# A nanobody against a bacterial pterin dehydratase: reading the interface residue by residue

The target is a 4a-hydroxytetrahydrobiopterin dehydratase from Planctomycetota, possibly one domain of a longer protein. Enzymes of this family help recycle the tetrahydrobiopterin cofactor. The binder is a nanobody, a single antibody domain that recognizes its target mainly through three loops, CDR1 to CDR3.

No binding has been measured here: the structures and the outcomes alike are computed.

Target sequence: MTERKRCKPCEGGVPKLTPAEAVEQGKETPLWEIDDESLAITRTFKCNRFTDAVELINKIAEIAEDQGHHPDLHLTGYRNLKVLLTTHAISGLSENDFIVAGDIDRVCGS

Starting nanobody: DVQLQASGGGSVQAGGSLRLSCVASQNIFSKYTGGWYRQVPGSQRERVALIADKWEEYAGSVEGRFTISRDNAKNSIYLQMNNLKPEDSAVYYCRAFDDDDYWGQGTQVTVSS

Structure prediction before any mutation:
Amino acid sequence: MTERKRCKPCEGGVPKLTPAEAVEQGKETPLWEIDDESLAITRTFKCNRFTDAVELINKIAEIAEDQGHHPDLHLTGYRNLKVLLTTHAISGLSENDFIVAGDIDRVCGS
Amino acid sequence: DVQLQASGGGSVQAGGSLRLSCVASQNIFSKYTGGWYRQVPGSQRERVALIADKWEEYAGSVEGRFTISRDNAKNSIYLQMNNLKPEDSAVYYCRAFDDDDYWGQGTQVTVSS
Repeated sequence: MTERKRCKPCEGGVPKLTPAEAVEQGKETPLWEIDDESLAITRTFKCNRFTDAVELINKIAEIAEDQGHHPDLHLTGYRNLKVLLTTHAISGLSENDFIVAGDIDRVCGS
Repeated sequence: DVQLQASGGGSVQAGGSLRLSCVASQNIFSKYTGGWYRQVPGSQRERVALIADKWEEYAGSVEGRFTISRDNAKNSIYLQMNNLKPEDSAVYYCRAFDDDDYWGQGTQVTVSS
């Protein structure tokens, strides 16, 4: 059984991942799109019903609270959920973003 | 062992439509995430669309033009491709994944300008 990774506090002064590092980290979360500047990763779900979207939001909220690292959640059109991960303290991507992305993938099924 | 068979590819003019089908040898799409991927020579396979029990997912480049669907009674998933563009030309592969990972053989889609 693969052990779940834990997010660590990401303090200012620690450099954000380079584009090459983000691509390497993204190999473990291939369903997440890395933006053009490698500052954020996103995944978008078109849920069947509004309540399915809210249920997924609640599962993601539990992950975020447990890890201490929180995505942006954009629910629009009653069922379109865009999940965006970035690390605000460093204005870019950190390992924490990919850890939470992996946890979200596990909740959505493999 | 599960086998996936993709079909429905062909040649079409830009603006046209095609419907791809993927038939599984067993009832797998009721439990596994179904998906369509595409590949042009010299590039990595890219996700086009996914369908799971409670959600669908689309690549931005096909959003609003392509629709994935599922028919569990026929052990099948489909990809309706509308308003096709030359950049949609690729070999299309179907996939079923969860604990295991199954791929179909590709079907060629060619869109002429």

Residues are numbered sequentially along each chain as shown, not by an antibody scheme.

## The target's site

The site centers on a target strand, R43 to C47, that continues into N48. Beside it lie a loop with P30, L31 and E33, a helix carrying D52, and the chain's end at C108, G109 and S110. It is a mixed surface: greasy at L31 and F45, positively charged at R43 and K46, and polar at N48.

The starting nanobody meets it mostly with CDR2. Binder L50 rests against target L31, and binder W55 covers target F45 and C47. The backbones of binder K54 and E56 pair with those of target N48 and K46. The backbone of binder D53 also hydrogen-bonds to N48, while binder E57 forms a salt bridge with target R43. This design is the first reference.

## The CDR2 stretch along the target strand

The first candidate carries D to T at position 53, in CDR2. It is expected to be a weaker binder, so the starting design remains the reference. The original aspartate reaches target N48 through its backbone, and the model cannot settle on a placement for the threonine. Threonine has no charge, so one inference is that the acid helps this part of the loop, even though its side chain has no listed contact with the target.

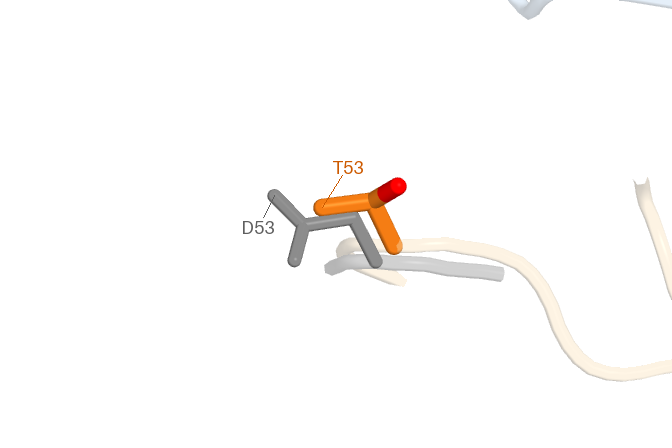
Close-up of D53T, with the old side chain in gray and the new one in orange; no target residue, which would be blue, is close enough to be drawn. The close-ups each come from a single predicted structure, whose polar contacts are dashed; the description keeps to bonds found in a majority of the models.

The next candidate combines two CDR2 swaps, K to H at position 54 and E to Q at position 57. Computed binding goes up, and the pair is carried forward into the new reference. Binder H54 gives up lysine's salt bridge with target E55 but keeps the backbone pairing with N48 and the contact with D52. Binder Q57 trades a salt bridge with target R43 for a hydrogen bond, still lies against that residue, and adds a hydrogen bond to the backbone of L31. Elsewhere, binder R47 and F97 both gain contact with L31, and R47 also bonds to the backbone of P30. Glutamine's neutral, polar amide plausibly suits this mix of partners, but the two swaps are not separated, so neither can claim the gain.

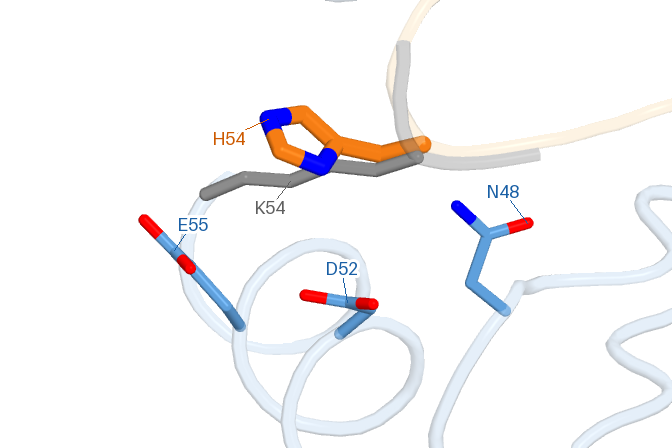
Close-up of K54H, with target residues N48, D52 and E55.

At position 55, in the middle of CDR2, the swap is W to S. This one underperforms in silico by a wide margin, and the reference stays as it was. The tryptophan lies over target F45, C47 and C108; the serine has no reliable position in the model. The likely reason is size and polarity: a small hydroxyl-bearing side chain cannot replace a broad aromatic one over a largely greasy patch.

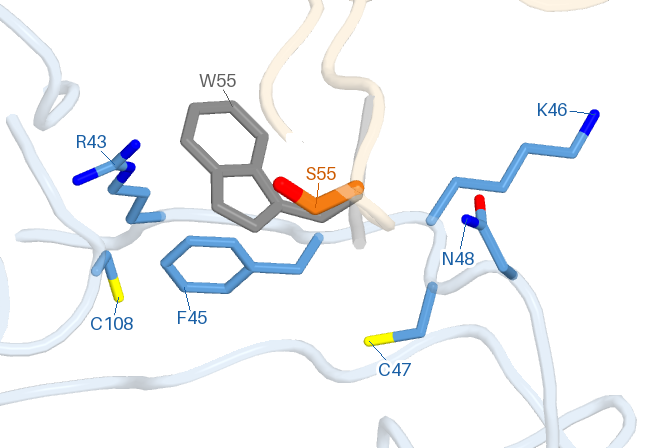
Close-up of W55S, the variant laid onto the earlier design's pose, with target residues R43, F45, K46, C47, N48 and C108.

One residue along, the swap is E to Q at position 56. The candidate outperforms the reference in silico and replaces it. The backbone pairing between this binder residue and target K46 survives unchanged, and the new side chain adds a hydrogen bond to target N48. Glutamate and glutamine are nearly the same size, so the inference is that a neutral amide suits N48 better than a negative charge does.

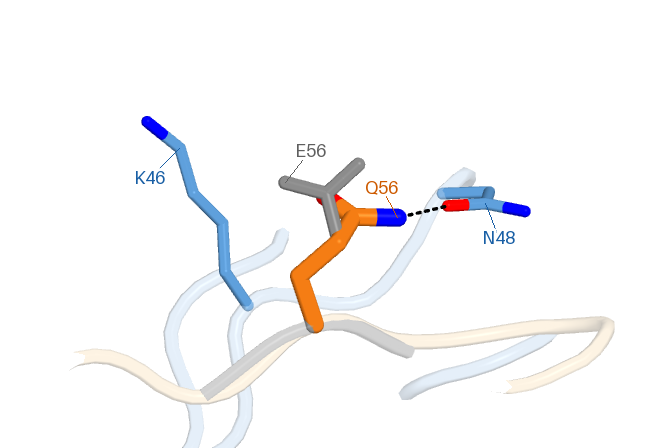
Close-up of E56Q, with target residues K46 and N48.

Position 55 now receives a milder change, W to F. Even so, the swap is predicted to diminish binding severely, and the reference is kept. Tryptophan's contact with target F45 and C47 gives way to a phenylalanine that the model cannot place with confidence. Phenylalanine is aromatic and greasy but smaller, which suggests that the site needs tryptophan's full size. That reading also fits the serine variant.

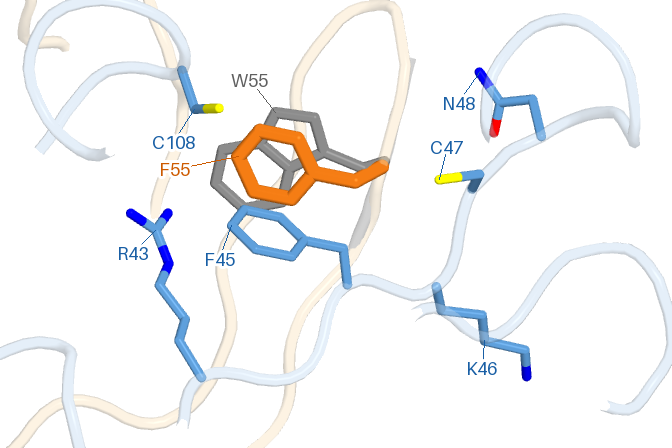
Close-up of W55F, with target residues R43, F45, K46, C47, N48 and C108.

## CDR3 beside L31

In CDR3, the candidate has F to P at position 97. It is expected to reduce affinity greatly, and the swap is dropped. In the reference, this phenylalanine makes only slight contact with target L31 and S110, while the proline finds no dependable position. Proline lacks the aromatic ring and stiffens the chain, either of which could hurt. The contact lost is small for so large a drop, so the contacts explain it only in part.

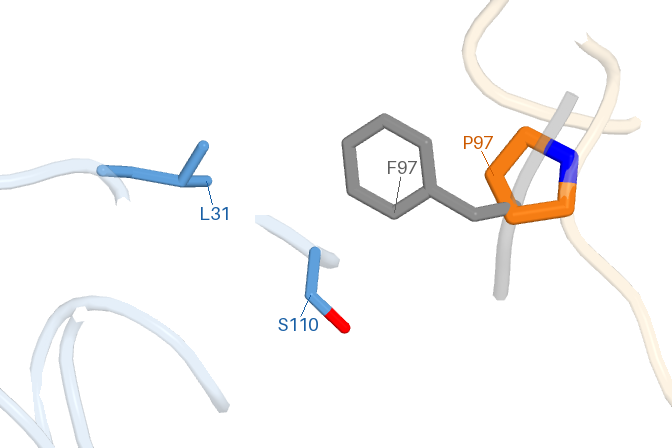
Close-up of F97P, with target residues L31 and S110.

## The end of CDR2, near K46

The next swap is Y to A at position 58, where CDR2 passes target K46. Computed binding goes down sharply, and the reference does not change. The tyrosine only grazes K46, and the alanine that replaces it has no well-defined place. The inference is that the tyrosine's aromatic bulk matters here, perhaps more for the binder's own loop than for the light contact with the target.

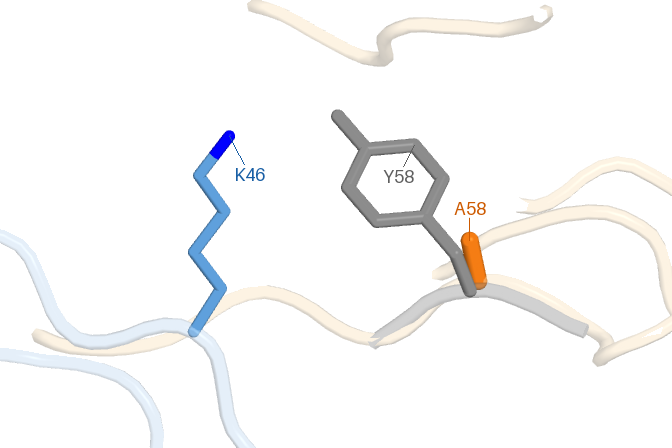
Close-up of Y58A, with target residue K46.

The same position is then changed from Y to K. This candidate, too, is expected to be a much weaker binder, so tyrosine stays. Its slight contact with target K46 is again replaced by a side chain the model cannot pin down. Lysine is long but has no ring, so length alone does not appear to stand in for the aromatic group.

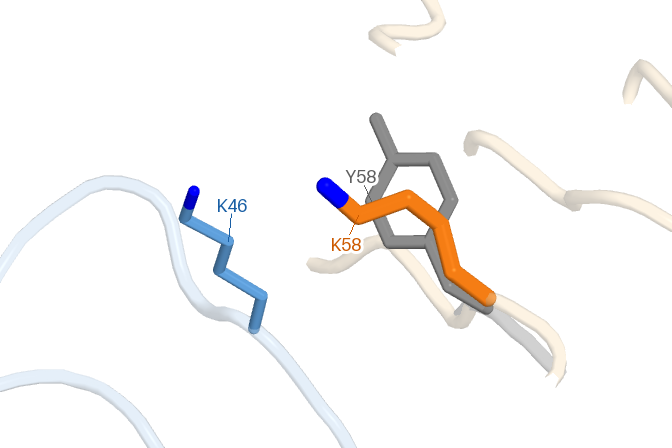
Close-up of Y58K, with target residue K46.

## CDR1 near S110

In CDR1, the swap is Y to D at position 32. The candidate is predicted to boost binding, and it becomes the reference. The tyrosine has no lasting contact with the target, whereas the aspartate comes into light contact with S110. A shorter, charged side chain may be more at home beside a polar serine, but so faint a contact does not fully account for the gain.

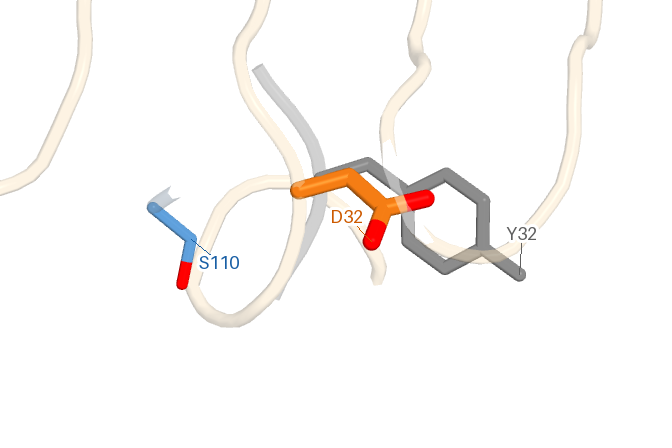
Close-up of Y32D, with target residue S110.

## The acid at position 101 in CDR3

Late in CDR3, the candidate has D to E at position 101. It is expected to be a far weaker binder, and the reference is retained. Neither the aspartate nor the glutamate holds any lasting contact with the target. The charge is the same and the side chain is only slightly longer, so the contacts offer no explanation for the loss.

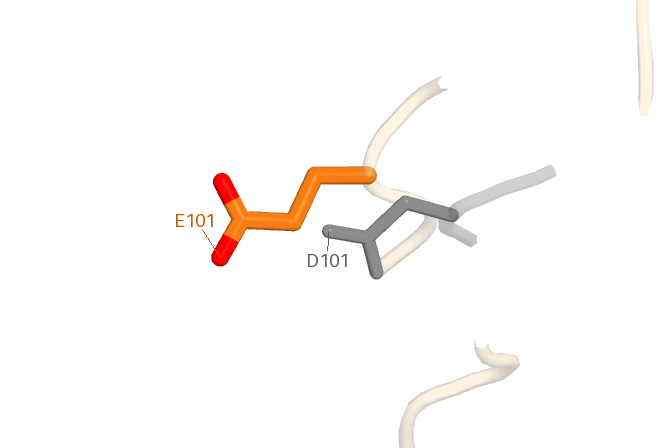
Close-up of D101E, with no target residue close enough to be drawn.

## The CDR2 turn opposite N48

Back in CDR2, the swap is D to V at position 53. It is predicted to diminish binding by a large amount and is not kept. Here the backbone hydrogen bond to target N48 survives, so its loss cannot be the cause. What disappears lies elsewhere: binder R47 loses its hydrogen bond to the backbone of target L31, and binder F97 loses its contact with the same residue. Valine, like threonine, removes the negative charge, which fits the idea that an acid is useful at this position.

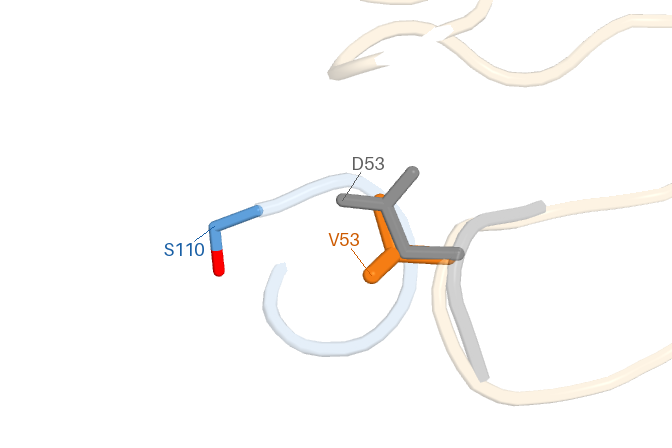
Close-up of D53V, with target residue S110.

## Small residues beside the chain's end

Two swaps come together next: T to N at position 33 in CDR1 and A to N at position 52 in CDR2. The pair underperforms in silico by a wide margin, leaving the reference in place. Both original residues sit lightly against target S110, and neither asparagine is placed with confidence. Asparagine is larger than threonine or alanine, so crowding is a reasonable guess, but this candidate cannot show which swap does the damage.

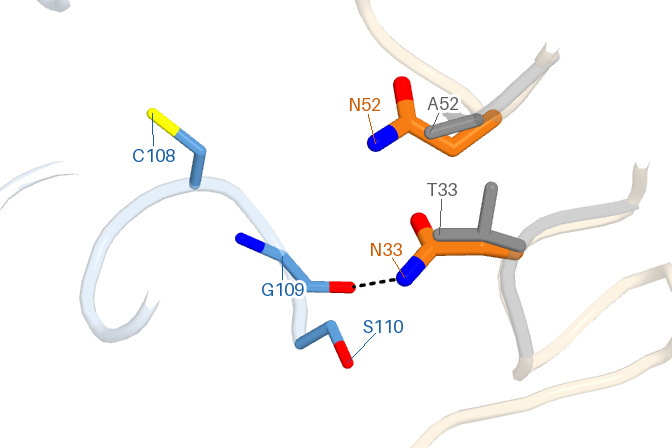
Close-up of T33N and A52N, with target residues C108, G109 and S110.

A candidate with only the A to N swap at position 52 follows. On its own it is expected to reduce affinity severely, and alanine is kept. The asparagine shifts from target S110 to a faint contact with N48. Meanwhile, binder R47 loses its hydrogen bonds to the backbones of P30 and L31, along with its contact against L31. So this swap is harmful by itself in the model, most likely because a bigger side chain has little room there. What T33N adds remains open.

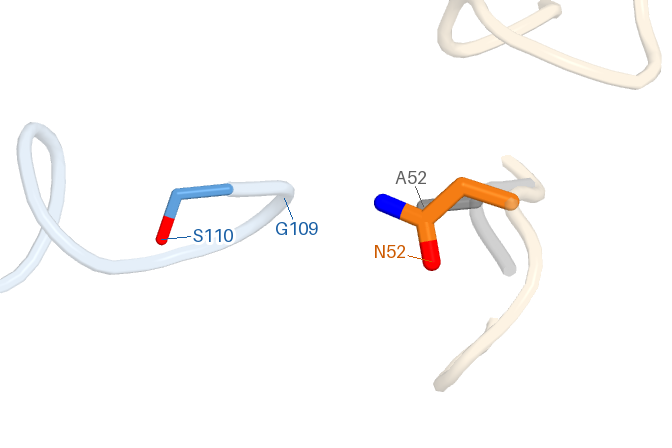
Close-up of A52N, with target residues G109 and S110.

The following candidate joins D to S at position 32 with D to P at position 53. Computed binding goes down steeply, and neither change is adopted. The reference's light contact between binder D32 and target S110, and the backbone bond from binder D53 to N48, both give way to residues without a settled position. Each swap removes a negative charge. The loss at position 53 agrees with the threonine and valine results, but the serine's share cannot be isolated.

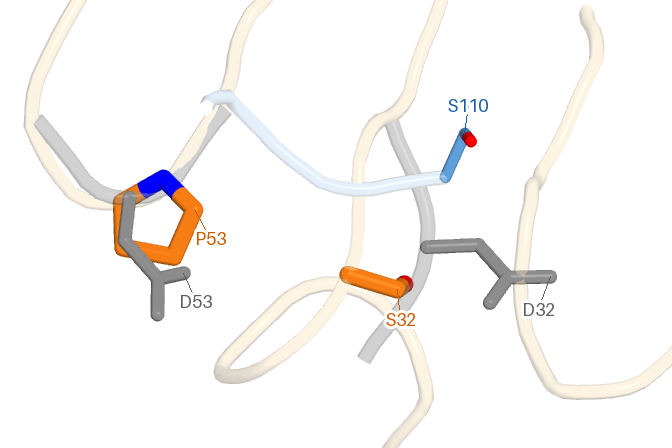
Close-up of D53P and D32S, with target residue S110.

Another pair puts T to N at position 33 alongside Y to T at position 58. It is predicted to be a much weaker binder, and the reference stands. Binder T33 sits lightly by target S110 and binder Y58 by target K46; the model is unsure where either replacement goes. Losing the tyrosine's ring is a plausible contributor, since alanine and lysine also fail there in the predictions. Position 33 has still not been tested alone.

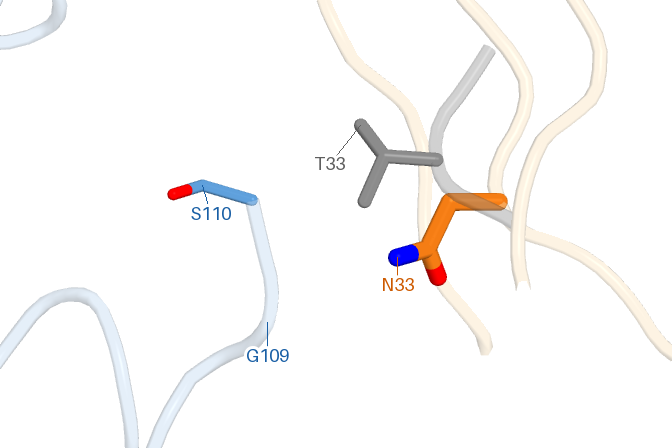
Close-up of T33N, with target residues G109 and S110.

## Position 57 facing R43

At position 57, in CDR2, the swap is Q to Y. The candidate is expected to bind far more weakly, so glutamine remains. That glutamine hydrogen-bonds to both target R43 and the backbone of target L31, and it lies against R43 as well. The tyrosine has no dependable placement. It is bulkier and lacks the amide, which probably makes it a poor substitute for a side chain serving two polar partners.

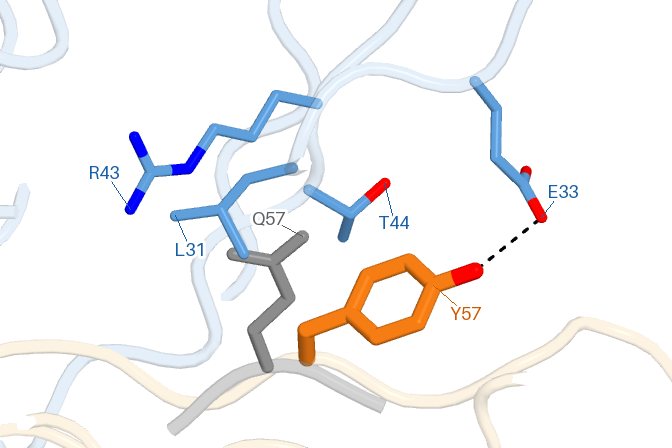
Close-up of Q57Y, with target residues L31, E33, R43 and T44.

## Position 52 beside C108 and S110

Position 52 is changed again, this time from A to S. The swap is predicted to diminish binding, though less drastically than asparagine does, and the reference is unchanged. The side chain's faint contact moves from target S110 to C108. Serine adds only a hydroxyl to alanine, so the inference is that even a little extra size is unwelcome.

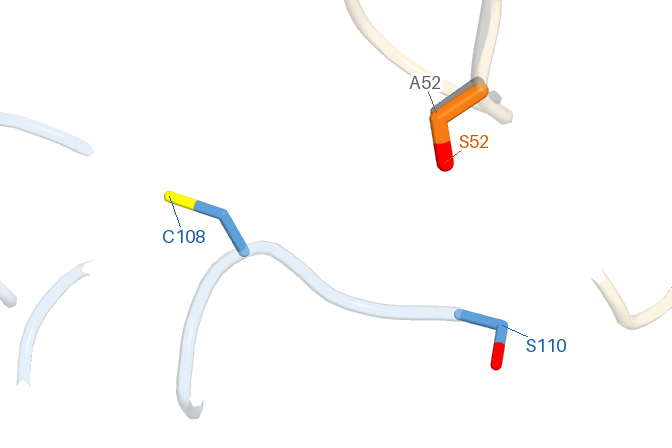
Close-up of A52S, with target residues C108 and S110.

The same alanine is then replaced by phenylalanine, A to F at position 52. This is expected to be a far weaker binder, and alanine holds its place. The light contact with target S110 is gone, and the large ring has no reliable position. Bulk is again the simplest explanation: serine, asparagine and phenylalanine differ in polarity, but all are larger than alanine.

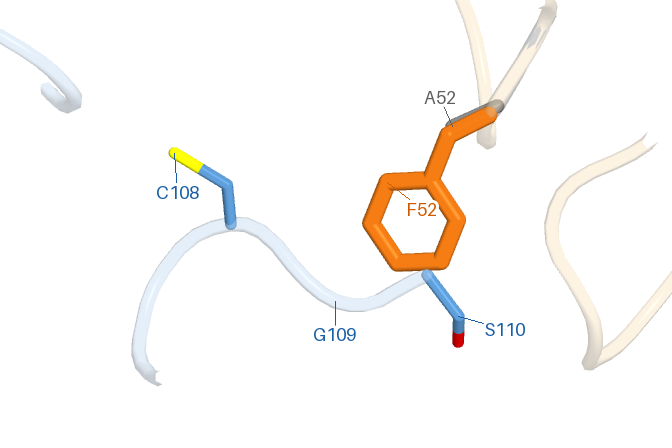
Close-up of A52F, the variant laid onto the earlier design's pose, with target residues C108, G109 and S110.

## The assembled interface

The best design overall is the reference established by Y to D at position 32. It also carries K to H at position 54, E to Q at position 56 and E to Q at position 57. It is predicted to bind far better than the starting nanobody.

Best design: DVQLQASGGGSVQAGGSLRLSCVASQNIFSKDTGGWYRQVPGSQRERVALIADHWQQYAGSVEGRFTISRDNAKNSIYLQMNNLKPEDSAVYYCRAFDDDDYWGQGTQVTVSS

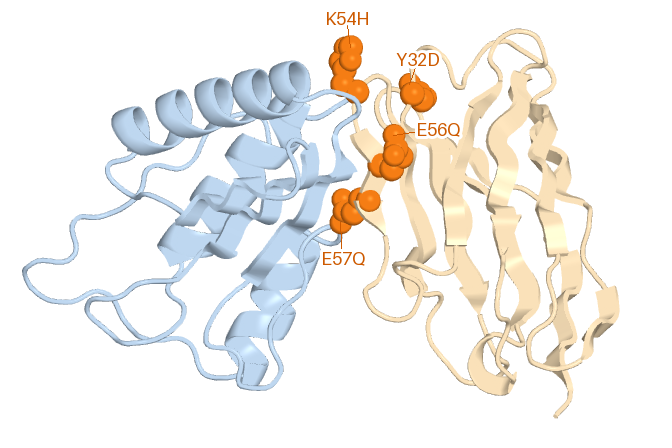
The whole final complex, with the target in pale blue, the binder in pale orange and the side chains that differ from the start as orange spheres.

In this model, binder W55 covers target F45 and C47, while binder L50 and F97 rest against L31. Binder H54 and Q56 pair with the strand through their backbones, and Q56 and Q57 add side-chain hydrogen bonds. Binder R47, a framework residue, forms a salt bridge with target E33 and bonds to the backbones of P30 and L31. Binder D98, in CDR3, lies against G109 and bonds to the backbone of S110.

## What this target wants from a binder

The predictions favor a CDR2 that runs along the target strand with a large aromatic side chain at its center. At position 55 that means tryptophan, since even phenylalanine is expected to cost a great deal. Position 58 also favors tyrosine: alanine and lysine both fail there alone, and threonine fails in a pair.

Around the greasy center, the predictions favor neutral, polar side chains. Glutamine at 56 is supported by a swap tested alone, and it reaches N48. Glutamine at 57 suits R43 and the backbone of L31, and tyrosine is a poor replacement, but its advantage over glutamate was seen only together with histidine at 54. The merit of that histidine is therefore equally uncertain.

Position 52 should stay as small as alanine. Position 53 favors aspartate over threonine and valine, and probably over proline, which was tried only in a pair. At 32, aspartate is preferred to tyrosine, while serine there and asparagine at 33 have not been judged alone.

In CDR3, the predictions favor keeping phenylalanine at 97 rather than proline, and aspartate at 101 rather than glutamate, though the second preference has no explanation in the contacts. Binder R47, L50 and D98 also appear to carry part of the interface, with a positive charge facing E33, a greasy side chain on L31 and an acid near S110. None of the three was varied, so their importance is inferred from the model alone.

The main things to avoid are trimming the aromatic residues at 55 and 58, adding bulk at 52, and removing the acid at 53.